# Substitutions in a nanobody against a Chloroflexales NUDIX protein

The starting design was a 116-residue nanobody set against a NUDIX domain-containing protein from Chloroflexales. None of these binders was made or tested; all structures and binding effects are predictions.

Target: MNHIAHGMREGGLTLAYHTIVTVRDGLRRLARPTELGVRAVVTRGDRLLMVRHRSGPTPWSLPGGGVNRGEDMATAALREVREEGGCDAQIQRLFGVYYNHNYGFNNHVGVFLCDALGEARPPVGDLEIVDARFFLPQDVPANTEAGSLRRIAEFRQGLFGLALPW

Starting nanobody: EVQLVESGGGLVQAGGSLRLFCAASGFTIRGYDMAWLRQAPGKRREWVALIRKRGRIFYADSVKDRFTISRDNAKNTVSLQMNSLKPEDTAIYFCARRMSFQVELWGQGTQVTVSS

Numbering is sequential along each chain, with no antibody scheme applied.

In CDR3, Arg98 formed a salt bridge with target Glu35, and Phe101 lay against the target's strands. CDR1 touched target Leu127 and Glu128, while CDR2 brought several basic side chains to the interface. The framework joined in too, with Leu37, Trp47 and Trp106 meeting the target loop from Tyr103 to Phe105. This design was the first reference.

## Arginine 98 to tryptophan, phenylalanine 101 to valine

Arg98 had paired with target Glu35, and Phe101 had rested on target Glu35, Gly37, Gly65 and Asn107. Against the reference, this mutant likely lost on binding. It could not be placed reliably. Losing either the charge or the ring might have been responsible.

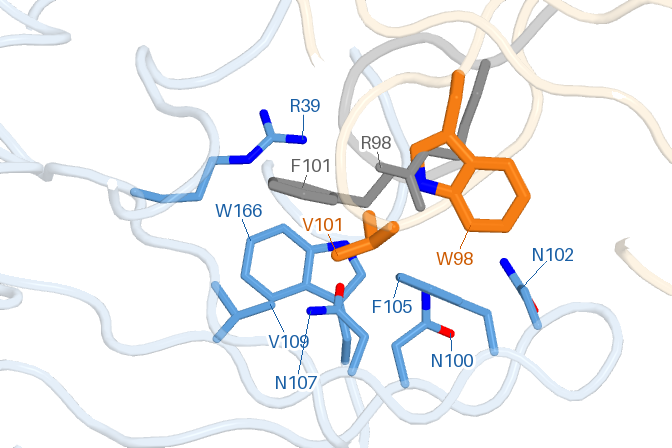
Arginine 98 to tryptophan and phenylalanine 101 to valine, with old side chains gray, new ones orange, and target residues including Asn100, Phe105 and Asn107 blue. The close-ups each come from a single predicted structure, whose polar contacts are dashed; some don't hold up in repeat predictions, and the text doesn't count them.

## Glycine 31 to valine

Gly31 in CDR1 had only grazed target Glu128. The predicted effect of valine was favorable for binding. It packed against target Leu127 and Glu128, plausibly filling space that glycine left empty. Contacts also shifted elsewhere: binder Arg52 gained a salt bridge to target Glu35, and binder Asp33 no longer crowded that acid, though binder Lys53 lost its bridge to target Glu84. This mutant became the reference.

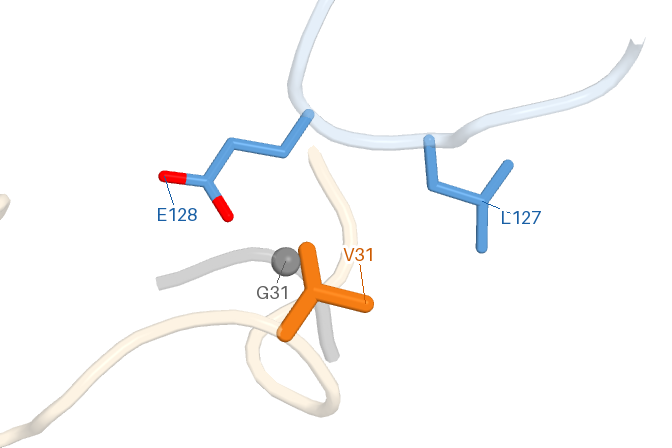
Glycine 31 to valine, beside target Leu127 and Glu128.

## Arginine 98 to serine

In the new reference, Arg98 bridged to target Glu35 and leaned on target Phe105. Here serine sharply lowered predicted binding, and no dependable pose emerged. This single substitution showed that position 98 mattered in its own right, probably because arginine supplied both reach and positive charge.

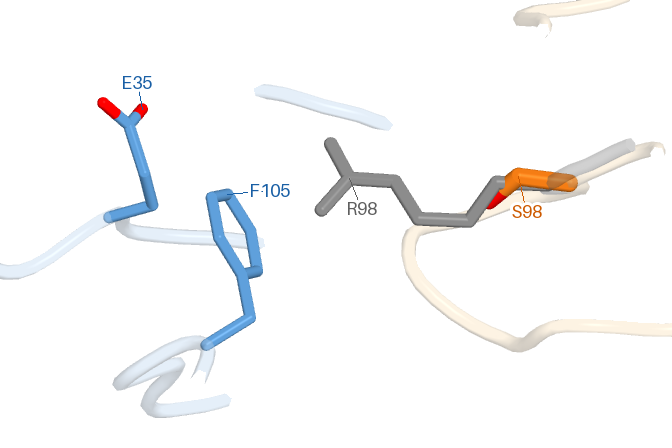
Arginine 98 to serine, with target Glu35 and Phe105.

## Phenylalanine 58 to leucine, phenylalanine 101 to tyrosine

Phe58 in CDR2 had sat on target Pro33, while Phe101 covered target Glu35 through Gly37, Gly65, Gly66 and Asn107. Against the reference, the pair likely lost on binding.

Leu58 touched target Glu35 instead of the proline. Tyr101 kept much of the packing and hydrogen bonded to the backbone of target Leu36, but binder Arg52 lost its salt bridge. The new bond may not have repaid those losses, though neither substitution could be blamed alone.

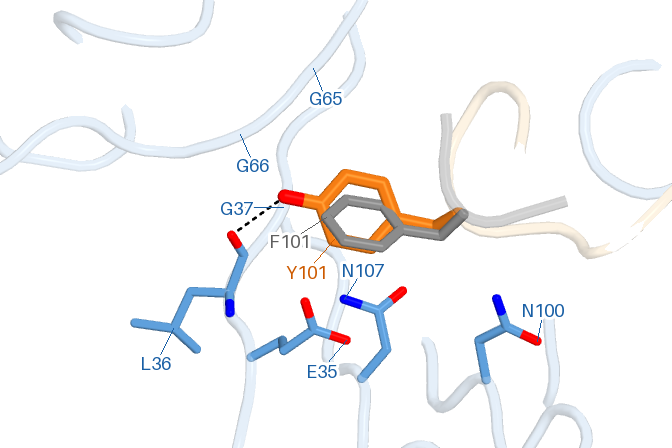
Phenylalanine 101 to tyrosine, among target residues including Glu35, Leu36, Gly37 and Asn107.

## Arginine 52 to lysine, glutamate 104 to aspartate

Arg52 had paired with target Glu35, and Glu104 in CDR3 had just brushed target Gly56 and Pro57. The computed effect was favorable for binding. Lys52 kept the salt bridge, Asp104 stayed at the fringe, and a few CDR3 contacts disappeared, so the contacts did not explain the gain. Both substitutions were carried forward.

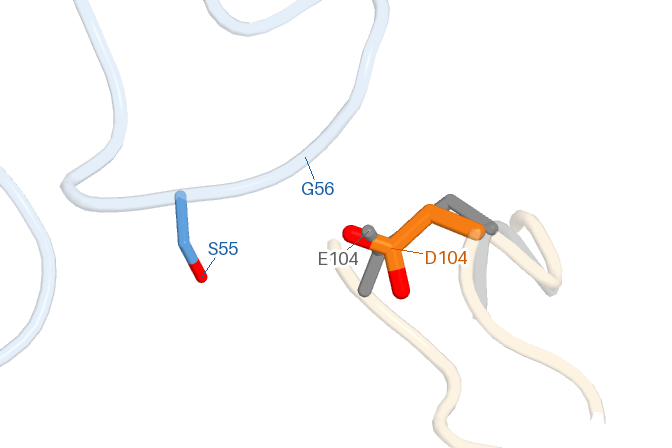
Glutamate 104 to aspartate, near target Ser55 and Gly56.

## Phenylalanine 58 to valine, phenylalanine 101 to glutamate

Phe58 had contacted target Pro33, and Phe101 the strand surface around target Gly37. Here the substitutions greatly lowered predicted binding. Val58 still reached the proline. Glu101 hydrogen bonded to the backbone of target Gly66, but gave up most of the ring's packing and put a negative charge beside target Glu35. That made position 101 the likelier culprit, although it was not changed alone.

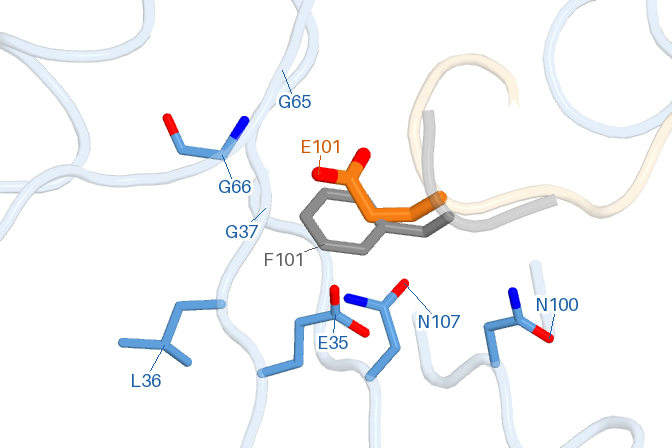
Phenylalanine 101 to glutamate, with target residues including Glu35, Gly66 and Asn107.

## Phenylalanine 58 to arginine, arginine 98 to methionine

The old residues had provided packing on target Pro33 and a salt bridge to target Glu35, respectively. Against the reference, this mutant likely lost heavily on binding. Its placement was too uncertain to read contacts. Methionine is long but uncharged, so the result fitted a need for charge at 98, though Arg58 may also have hurt.

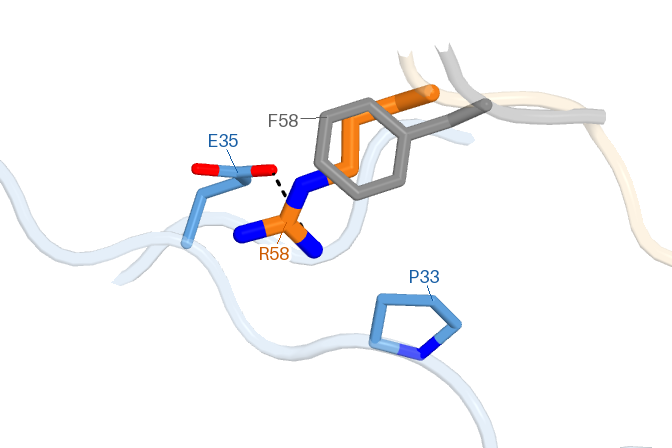
Phenylalanine 58 to arginine, beside target Pro33 and Glu35.

## Leucine 50 to phenylalanine, arginine 98 to aspartate

Leu50 in CDR2 and Arg98 had both touched target Phe105, with the arginine also bridging to target Glu35. The predicted effect was strongly unfavorable for binding, and the pose was unresolved. An acid in place of the glutamate's partner would be expected to repel it; the share due to Phe50 remained unknown.

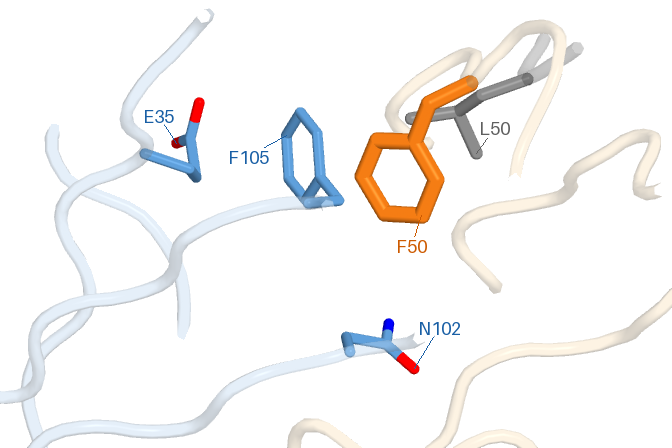
Leucine 50 to phenylalanine, with target Glu35, Asn102 and Phe105.

## Phenylalanine 58 to tyrosine

Phe58 had lain against target Pro33. Here tyrosine kept predicted binding about steady. It made the same contact, suggesting that the ring did the work and the hydroxyl added little. The reference kept phenylalanine.

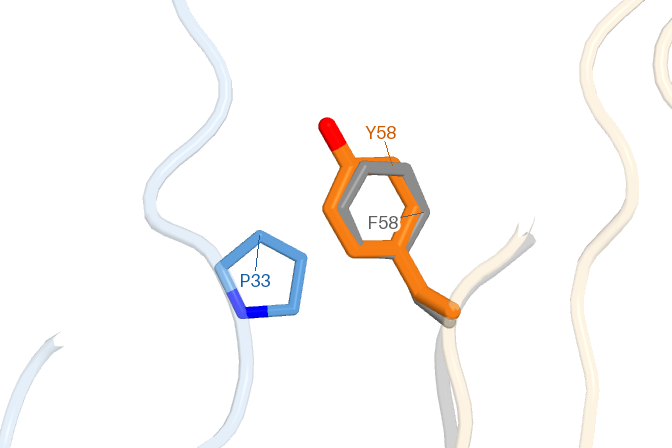
Phenylalanine 58 to tyrosine, next to target Pro33.

## Methionine 99 to isoleucine, glutamine 102 to glycine

In CDR3, Met99 had packed against target His53, while Gln102 had skimmed target Asn100, Asn102, Glu145 and Trp166. Against the reference, the pair likely lost by a wide margin on binding. No trustworthy pose was found. Branched isoleucine may have fitted poorly, or glycine may have loosened the loop.

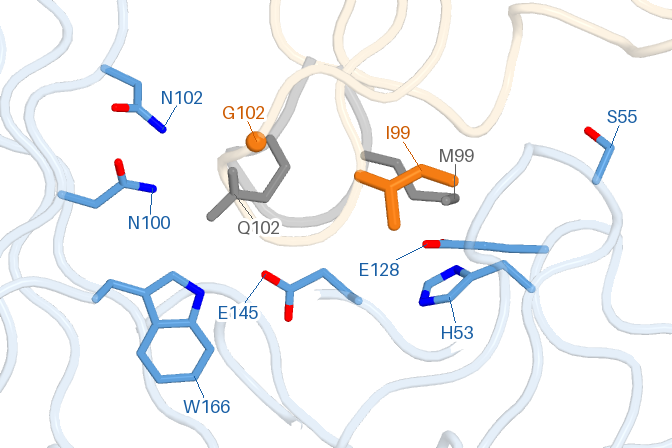
Methionine 99 to isoleucine and glutamine 102 to glycine, with target residues including His53, Asn102 and Glu145.

## Arginine 98 to asparagine, phenylalanine 101 to serine

Arg98 had engaged target Glu35 and Phe105, and Phe101 had covered the neighboring strands. The modelled effect was severely unfavorable for binding, with no reliable placement. Presumably these small polar residues could replace neither the salt bridge nor the broad aromatic contact.

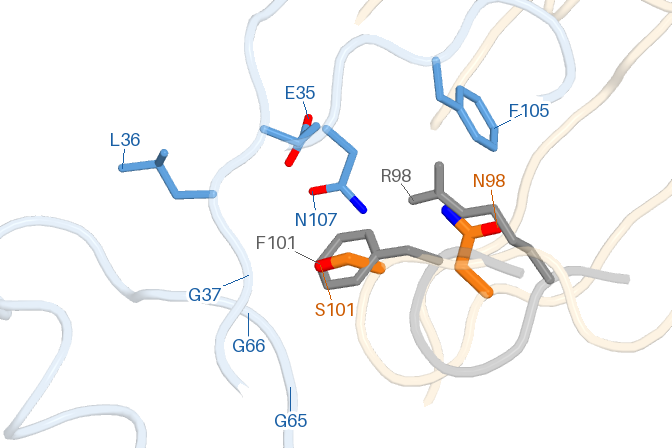
Arginine 98 to asparagine and phenylalanine 101 to serine, with target residues including Glu35, Gly37 and Phe105.

## Methionine 99 to arginine, valine 103 to isoleucine

Met99 had rested on target His53, and binder Val103 on target Tyr103. Here the substitutions raised predicted binding.

Arg99 kept the histidine contact and added hydrogen bonds to the backbone of target Ser55 and Thr58. Ile103, one carbon larger than valine, reached target Phe105 as well as Tyr103. Either the polar bonds or the extra hydrophobic packing could have helped, and both substitutions entered the reference.

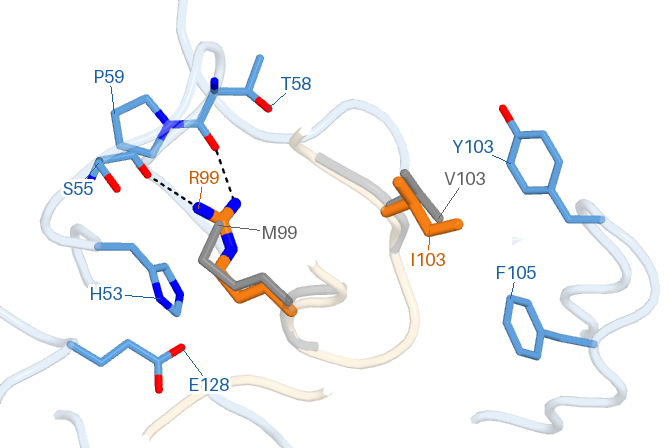
Methionine 99 to arginine and valine 103 to isoleucine, with target residues including His53, Ser55, Thr58, Tyr103 and Phe105.

## Valine 31 to histidine, leucine 50 to tryptophan

Val31 had packed against target Leu127, while Leu50 by now made only glancing contact with target Glu35 and Phe105. Against the reference, this mutant likely lost on binding.

Trp50 pressed against both of those residues, and binder Tyr32 gained a hydrogen bond to target Glu128. However, His31 scarcely reached target Leu127, and binder Asp33 again sat close to target Glu35. Lost packing and charge repulsion may have outweighed the additions.

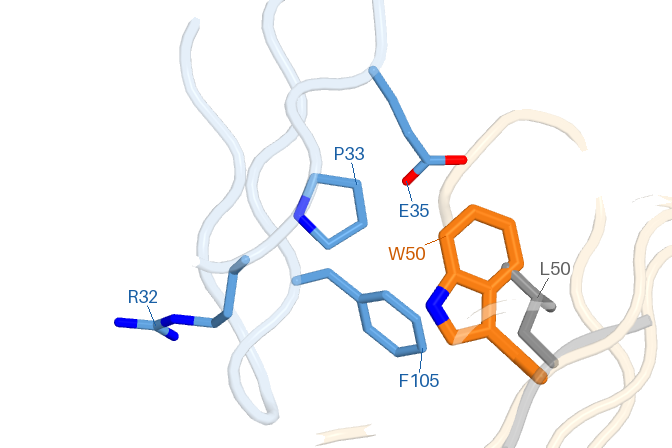
Leucine 50 to tryptophan, with target Arg32, Pro33, Glu35 and Phe105.

## Arginine 99 to lysine

Arg99 had touched target His53 and bonded to the backbone of target Ser55 and Thr58. The predicted effect of lysine was unfavorable for binding. It preserved the charge and the histidine contact but lost the hydrogen bonds, suggesting that arginine's forked guanidinium group offered more than charge. Arginine stayed.

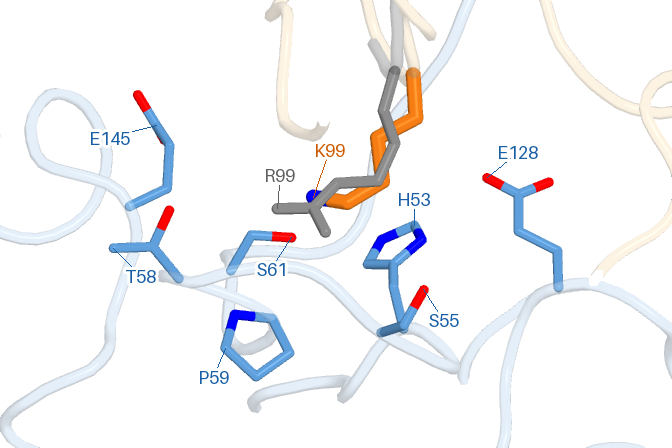
Arginine 99 to lysine, with target residues including His53, Ser55 and Thr58.

## Arginine 30 to serine

Arg30 in CDR1 had only brushed target Leu127. Here serine left predicted binding roughly unchanged. It made no lasting target contact, consistent with a position at the edge of the interface, and was not carried forward.

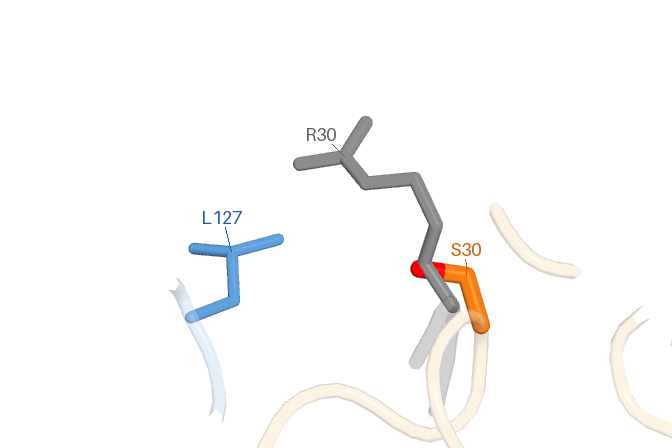
Arginine 30 to serine, near target Leu127.

## The final design and what the target wants

The best design combined glycine 31 to valine, arginine 52 to lysine, methionine 99 to arginine, valine 103 to isoleucine and glutamate 104 to aspartate. Its predicted binding was far better than that of the start, and its interface was modelled with confidence.

Final nanobody: EVQLVESGGGLVQAGGSLRLFCAASGFTIRVYDMAWLRQAPGKRREWVALIKKRGRIFYADSVKDRFTISRDNAKNTVSLQMNSLKPEDTAIYFCARRRSFQIDLWGQGTQVTVSS

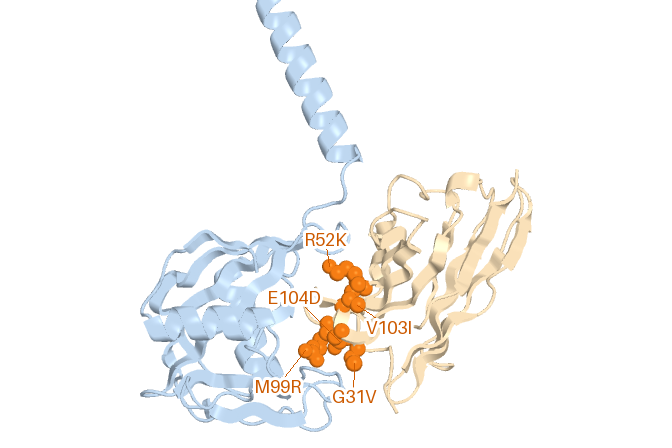
The whole final complex, with the target pale blue, the binder pale orange, and side chains that differ from the start as orange spheres.

The predictions favored positive charge around target Glu35, supplied by binder Arg98 and Lys52, and a plain aromatic ring at binder position 101, lying over the glycines of the target's strands. Every mutant that replaced Arg98 or Phe101 fared worse, although only Arg98 was replaced alone.

Around that core, they favored arginine at binder position 99 to hydrogen bond with the target's loop backbone, and compact hydrophobic residues: Val31 against target Leu127 and, less certainly, Ile103 against target Tyr103 and Phe105. Phenylalanine and tyrosine served about equally at binder position 58. Framework Leu37, Trp47 and Trp106 still held the target's Tyr103 loop but were never varied.

The predictions argued against removing the charge at 98, bringing acids near target Glu35, and treating lysine as equivalent to arginine at 99.